Designing a minibinder for CtsR

A glycine, set in a helix among bulky hydrophobic neighbours, marks the binding site on our target, the transcriptional regulator CtsR from Halanaerobiaceae. All structures and binding effects described here come from computer prediction, not from experiment.

Target: MANLSDQIERYLRNLIKKYQGEVEIKRNQLANEFNCAPSQINYVLQTRFPVERGYVVESQRGGGGYVRIIRLKMDSEKEQIKKIISRFGGPISQREAEAVIFRLFENEVISFREKILMETAVNKKLIGVNLPHRDYIRGRLFRGMLEVILKMESEEE

Starting binder: DDDDDDDDDDSRSVRRLLLVLAEFLLDRARKKGLKGAKPFFKALESLTDETEEKFIAALQASPEAFAQRIERFFKSVLEDQ

Here is the predicted structure of the unmutated complex.
């Protein structure tokens, strides 16, 4: 069972991103695409797209088995970063920075590799200075990294 | 003509910072493709021993000086070259 649920999840996430946060698909069509039972599709929808992750899944009974997947709040990647920069423009604790990094990773703004690098950059062990100076320096470093991400999103292609 | 060349904790901290920054910039450059990556390669080329010495000097001077050096670095990365 070589990660079929992961493959289905990745496909659906890409579709949702491509169509700006809302897709409607036939369950049977999706099951045929992955050569699996419709019950496997239901399992993926239930476990990988729950409301706790910011999704609403609406199912139609009968009538062709359509499923609508809606991402509840779809700020652009640029707007998400701008809001973070405006809120965290000064000193930042390691805990605060890590929470932001996690949200960026969950929203697919940054890759897993970028998440690890950014977590390393905000770690208290990186720069050997005491509080409160450590939070001050971390804030400038974190803001700089966010601005690099913001520039990359503005200059796509 | 430097007399203080063995502050290993500051030098180690700066080296770790610069390595993390280099890897972060390289990762973003890979996402832009060759044509979009030119500013990031220029920034990576600027991470020299002279640059490291400037960061160490700033760290030893004050937290504000170090933060300002960090800001300068990112401003140079964000400017088109």
């Amino acid at each position: 069972m070589a990660n079929l649920s992961d493959q289905i999840e990745r496909y659906l996430r890409n579709l949702i991103k491509k169509y700006q946060g809302e897709v409607e698909i036939k369950r049977n069509q999706l099951a045929n695409e992955f050569n699996c039972a419709p019950s496997q599709i239901n399992y993926v929808l239930q476990t990988r797209f729950p409301v706790e992750r910011g999704y609403v899944v609406e199912s139609q009974r009968g009538g062709g088995g359509y499923v609508r997947i809606i991402r509840l709040k779809m700020d652009s990647e640029k707007e998400q970063i701008k809001k973070i920069i405006s809120r965290f423009g000064g000193p930042i604790s390691q805990r605060e920075a890590e929470a932001v990094i996690f949200r960026l990773f969950e929203n697919e703004v940054i890759s897993f590799r970028e998440k690890i690098l950014m977590e390393t950059a905000v770690n208290k062990k990186l720069i050997g200075v005491n509080l409160p100076h450590r939070d001050y320096i971390r804030g400038r470093l974190f803001r700089g990294m966010l601005e690099v991400i913001l520039k990359m999103e503005s200059e796509e292609e | 003509d430097d007399d203080d060349d063995d502050d290993d904790d500051d030098s180690r901290s700066v080296r770790r910072l610069l390595l993390v920054l280099a890897e972060f910039l390289l990762d973003r450059a890979r996402k832009k493709g060759l044509k979009g990556a030119k500013p990031f390669f220029k920034a990576l080329e600027s991470l020299t021993d002279e640059t490291e010495e400037k960061f160490i000097a700033a760290l030893q001077a004050s937290p504000e000086a170090f933060a300002q050096r960090i800001e300068r670095f990112f401003k140079s990365v964000l400017e088109d070259q």

That glycine is the target's Gly144, and the binder covers the surrounding surface mainly with its first and fourth helices. The binder has 81 residues, so every higher number belongs to the target. Each design is made from the running best and compared with it.

1. Problem: What happens when the starting binder's first helix takes Ser13 to Arg and Lys31 to Ala? Solution: Predicted binding is improved, and this becomes the running best. Ser13 hydrogen-bonds to the target's Gly128 backbone, whereas the longer arginine lies against Leu126 and Gly128. Ala31 gives up the lysine's salt bridge to Glu114 and hydrogen bond to Ser111. Binder Leu17, Val20 and Leu21 gain hydrophobic contacts, which may outweigh the polar losses, but neither substitution can be credited alone.

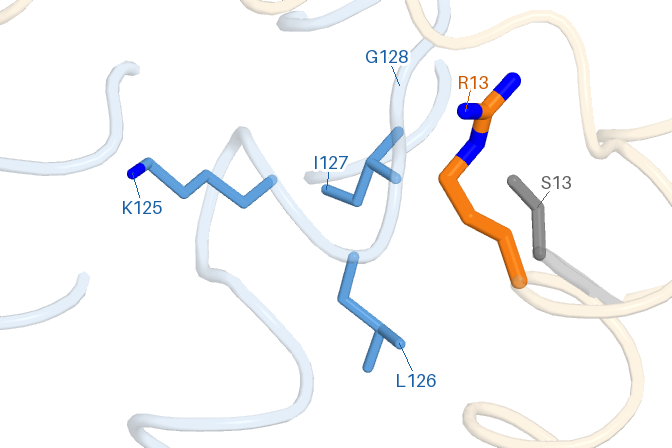
Ser13 to Arg beside target Lys125 through Gly128, with the old side chain gray, the new one orange and the target's residues blue. Here and below, any dashes link polar atoms that lie close in one sampled model; only those that persist from model to model count as bonds in the text.

2. Problem: How do Arg13 to Trp and, in the fourth helix, Phe74 to Met fare? Solution: The design underperforms in silico. Tryptophan leaves target Leu126 for Ile127 and Val129, keeping Gly128. Methionine keeps the phenyl ring's contacts with Gly144 and Met145 but misses Leu141 and Val148, so thinner coverage of this hydrophobic patch may contribute.

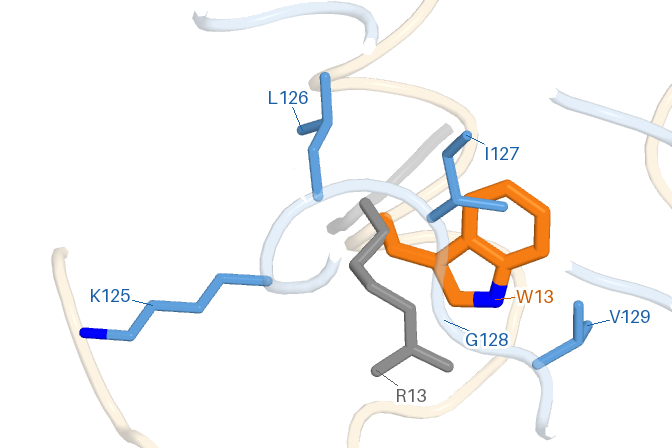
Arg13 to Trp beside target Lys125 through Val129.

3. Problem: What about Glu23 to Leu in the first helix, with Gly36 to Asp in a loop? Solution: Predicted binding is essentially unchanged, and neither is kept. Leucine rests on target Leu117 as the glutamate does, gaining no new partner. Asp36 brings a negative charge near Glu155, without evident net cost.

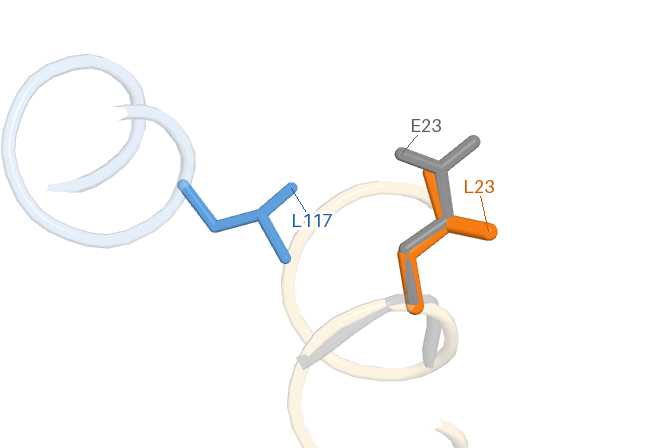
Glu23 to Leu beside target Leu117.

4. Problem: Suppose the fourth helix takes Glu71 to Trp and Leu78 to Glu. What follows? Solution: By the model, this design is far less likely to bind. It cannot be placed reliably, so only the old contacts guide us. Glu71 merely grazes target Arg140, while Leu78 nestles against Glu147, Val148 and Lys151. A carboxylate plausibly suits that partly greasy, partly acidic spot poorly, though the tryptophan may also matter.

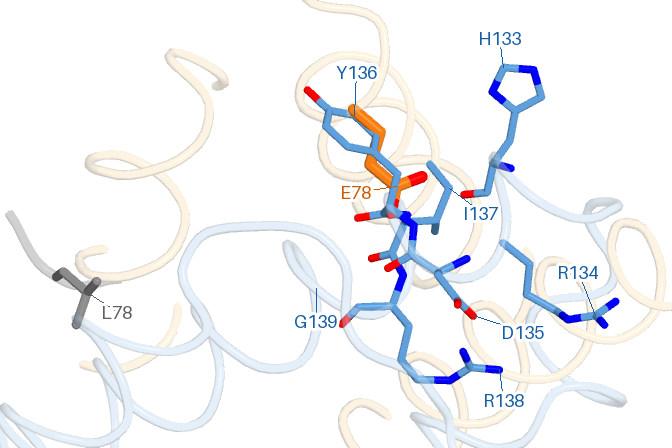
Leu78 to Glu, overlaid on the earlier pose, with target His133 through Gly139.

5. Problem: What do Leu78 to Lys and Glu79 to Gln do? Solution: Predicted binding is greatly reduced, with no dependable pose. Glu79, in a loop, has no steady target contact to lose. Suspicion therefore falls on position 78, where a charge again replaces the leucine that covers target Val148.

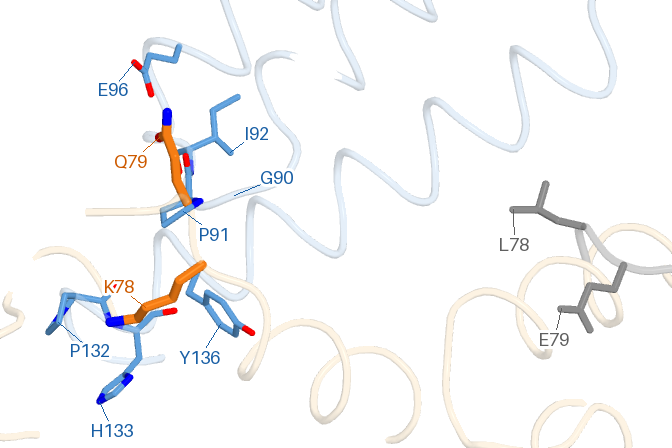
Leu78 to Lys and Glu79 to Gln, overlaid on the earlier pose, with target residues including Glu96, His133 and Tyr136.

6. Problem: How does the fourth helix respond to Pro63 to Leu, Glu64 to Val and Ile70 to Val? Solution: We expect a much weaker binder, and its placement is uncertain. In the running best, Pro63 sits on target His133, Glu64 brushes it, and Ile70 meets Arg140 and Leu141. Shortening Ile70 could leave a gap, and losing proline could disturb the helix's start, but we cannot separate these effects.

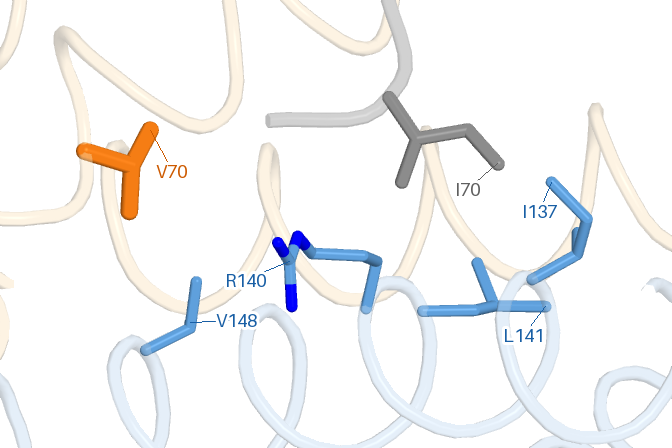
Ile70 to Val, overlaid on the earlier pose, with target Ile137, Arg140, Leu141 and Val148.

7. Problem: What comes of combining Asp3 to Leu, Arg13 to Leu and Phe74 to Tyr? Solution: The design underperforms badly in silico and finds no trustworthy pose. Asp3 has no lasting target partner, while Arg13 lies on Leu126 and Gly128. Tyrosine adds a hydroxyl where Phe74 faces Gly144 and its nonpolar neighbours, and burying that group could be costly.

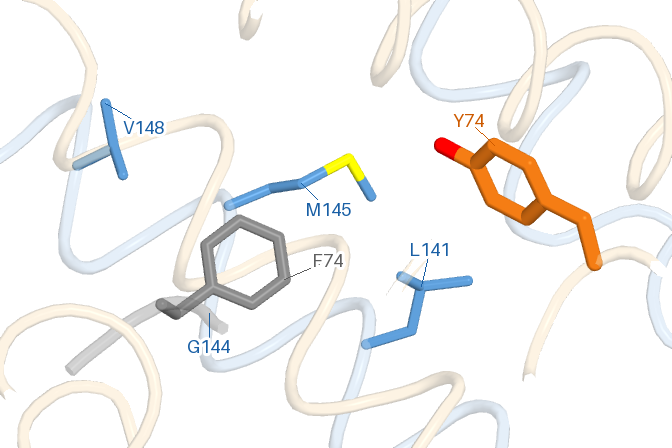
Phe74 to Tyr, overlaid on the earlier pose, with target Leu141, Gly144, Met145 and Val148.

8. Problem: Where do Phe24 to Tyr, Phe74 to Ile and Asp80 to Tyr lead? Solution: Predicted binding is sharply reduced, and the binder shifts. Tyr24, in the first helix, hydrogen-bonds to the target's Met145 backbone and trades Ile149 for Leu117. Ile74 retains only Gly144, and position 80 stays off the target. The lost hydrophobic packing probably outweighs the new hydrogen bond.

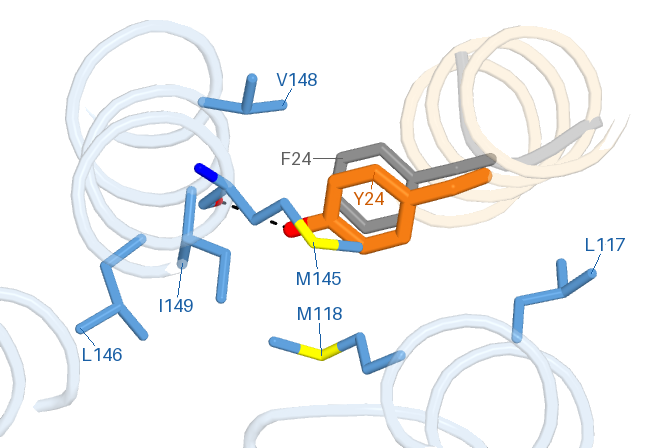
Phe24 to Tyr among target residues including Leu117, Met118, Met145 and Val148.

9. Problem: What if the first helix takes Arg16 to Leu and Arg28 to Lys? Solution: By the model, binding is about as likely as before, so the running best stands. Leu16 touches target Leu126 as arginine does. Lys28 loses Ile149 and the salt bridge to Glu153, but keeps Met152 and the bridge to Glu114, which may suffice.

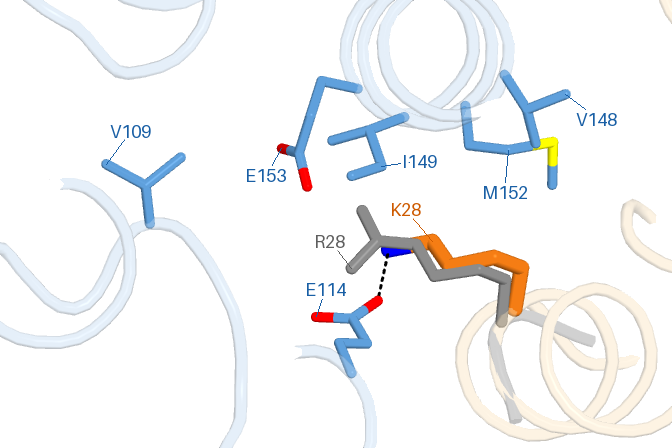
Arg28 to Lys with target residues including Glu114, Ile149, Met152 and Glu153.

10. Problem: How do Asp1 to Asn, Ala31 to Arg and Ala67 to Gly compare? Solution: They perform about equally in silico and are not kept. Arg31 adds a salt bridge to target Glu114 and a hydrogen bond to the Val109 backbone. Gly67, in the fourth helix, loosens the alanine's contact with Tyr136 and Arg140, and position 1 loses a faint touch on Lys124. The effects may cancel, or each may be small.

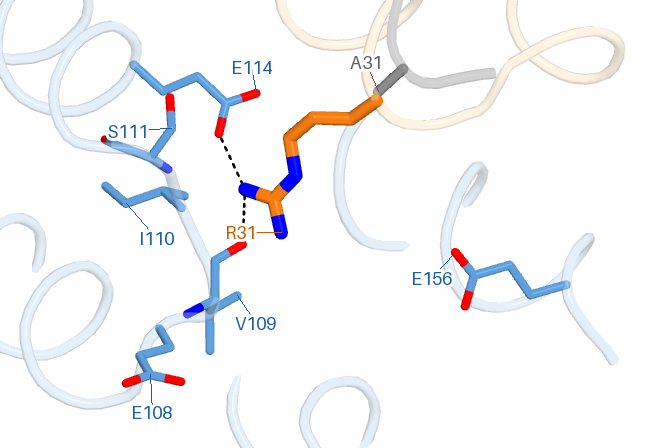
Ala31 to Arg with target residues including Val109, Ser111 and Glu114.

11. Problem: What does Arg16 to Leu do alongside Glu53 to Asp? Solution: Predicted binding holds steady, and the running best stays. Position 53, in the third helix, makes no stable target contact either way. Leucine again meets Leu126, suggesting that position 16 contributes through its carbon chain more than its charge.

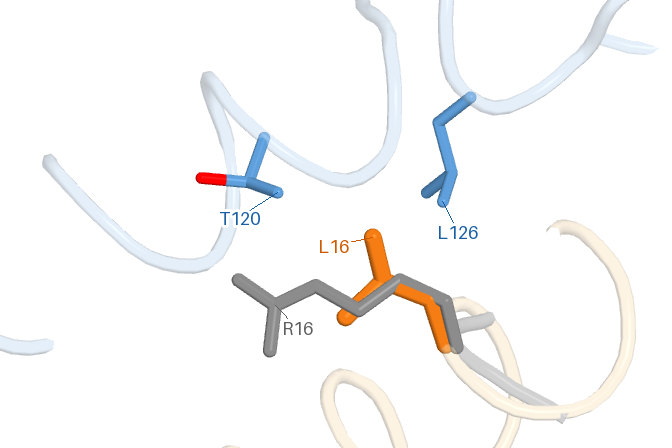
Arg16 to Leu beside target Thr120 and Leu126.

12. Problem: What would you expect from Phe24 to Val, Arg28 to Asn and Ala67 to Trp? Solution: Binding becomes far less likely, by the model, and no reliable arrangement emerges. Valine probably cannot span target Met118, Met145, Val148 and Ile149 as Phe24 does. Asparagine cannot form Arg28's salt bridges, and tryptophan may crowd Tyr136 and Arg140. Any of these could be responsible.

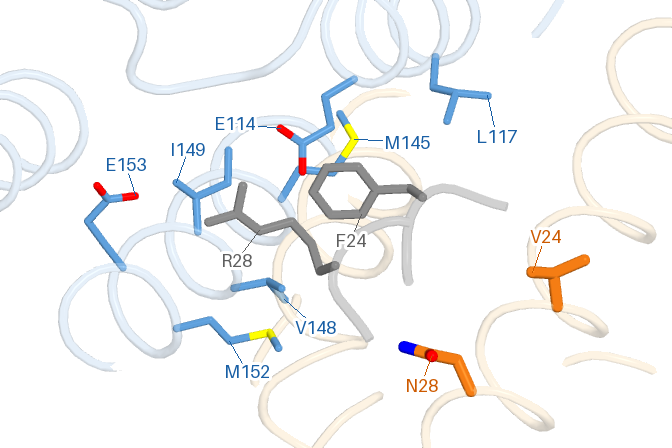
Arg28 to Asn and Phe24 to Val, overlaid on the earlier pose, with target residues including Glu114, Met145 and Glu153.

13. Problem: And Leu25 to Glu, Glu71 to Asp and Phe74 to Tyr? Solution: This is expected to be a far weaker binder. The pose moves, and all three positions disengage: 25 from target Val148, 71 from its light touch on Arg140, and 74 from the Gly144 patch. Added polarity against a hydrophobic surface is a plausible cause, although Tyr74 again arrives with other substitutions.

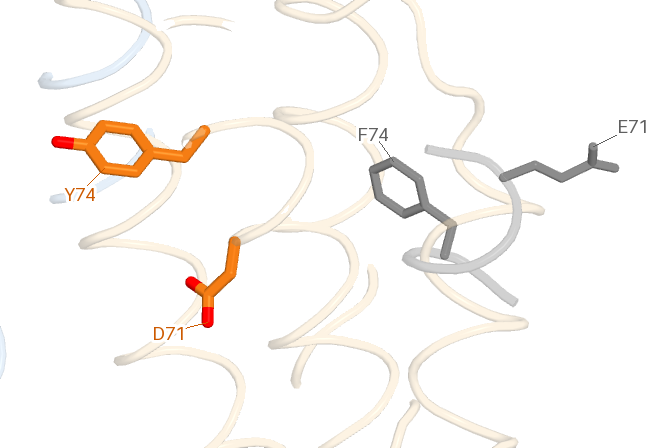
Phe74 to Tyr and Glu71 to Asp, with the old binder overlaid on the new pose and no target residue near enough to draw.

14. Problem: What results from Leu25 to Val, Asp27 to Glu and Gln81 to Arg? Solution: The design outperforms the running best in silico and replaces it. Position 25 moves from target Val148 to Met152. Glu27 keeps the salt bridge to Arg113, and its charge no longer sits close to Glu114, so the longer side chain may ease repulsion. Binder Phe24 and Arg28 also gain contacts, while Arg81 has no steady partner. The credit belongs to the group.

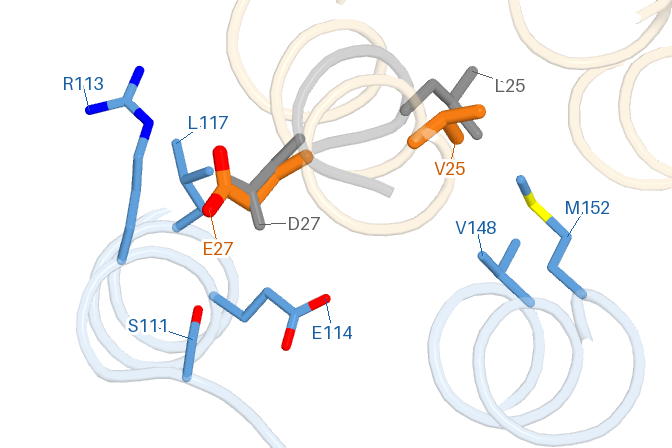
Asp27 to Glu and Leu25 to Val with target residues including Arg113, Glu114, Val148 and Met152.

15. Problem: What is the effect of Asp6 to Glu with Ala67 to Gly? Solution: Predicted binding hardly moves, and neither is adopted. Position 6 stays clear of the target. Glycine again only skims Tyr136, Ile137 and Arg140, suggesting that alanine's methyl group adds little.

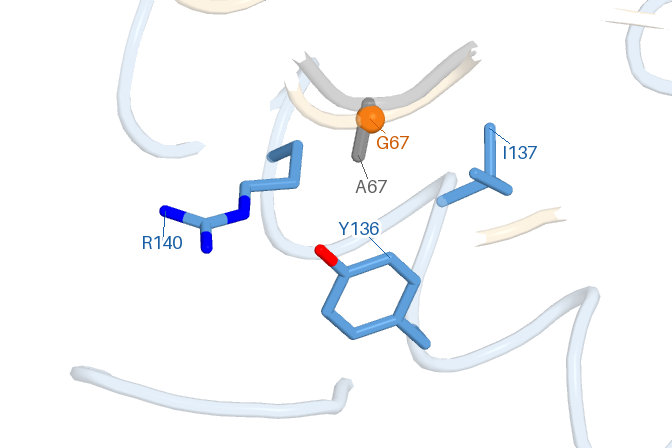
Ala67 to Gly beside target Tyr136, Ile137 and Arg140.

16. Problem: How does Ala31 to Arg fare with Gln68 to Asp? Solution: We expect a similar binder, and the running best is retained. Unlike alanine, Arg31 bridges to target Glu114 and hydrogen-bonds to the Glu108 and Val109 backbones. Asp68 brushes Arg140, while binder Glu71 loses its packing there. Exposed polar contacts may gain little because they compete with water.

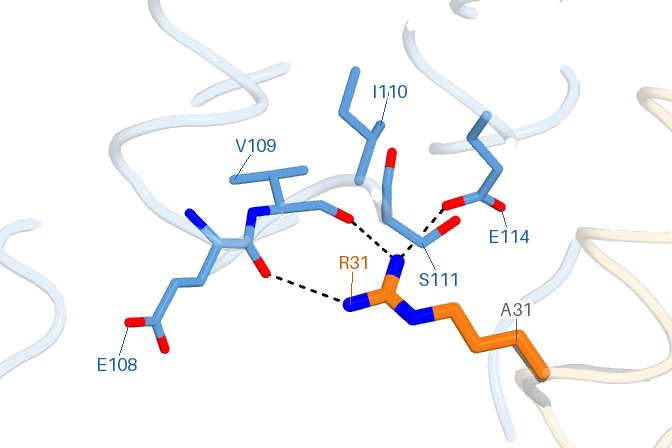
Ala31 to Arg beside target Glu108 through Ser111 and Glu114.

The overall best is design 14, which carries Ser13 to Arg, Leu25 to Val, Asp27 to Glu, Lys31 to Ala and Gln81 to Arg. Its predicted binding is greatly improved over the start, and its interface is modelled with confidence.

Final binder: DDDDDDDDDDSRRVRRLLLVLAEFVLERARAKGLKGAKPFFKALESLTDETEEKFIAALQASPEAFAQRIERFFKSVLEDR

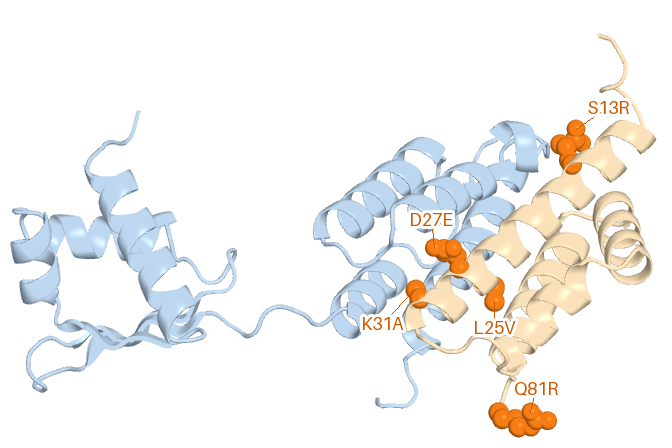
The final complex, with the target pale blue, the binder pale orange and side chains that differ from the start as orange spheres.

So what does CtsR want? The predictions favor hydrophobic coverage around its Gly144, with phenylalanine at binder positions 24 and 74, leucine at 78 and isoleucine at 70, supported by Leu17, Val20, Leu21 and Val25. At the rim, they favor Arg13 against target Leu126, glutamate at 27 facing Arg113, and a positive side chain at 28 facing Glu114. Binder positions 16, 23 and 31 appear more forgiving, and 67 accepts alanine or glycine.

The predictions disfavor designs that put charge at 25 or 78, replace either phenylalanine, shorten Ile70 or add bulk at 67. Because substitutions always come in groups here, each warning is an inference, best supported for Phe74, Phe24 and Leu78.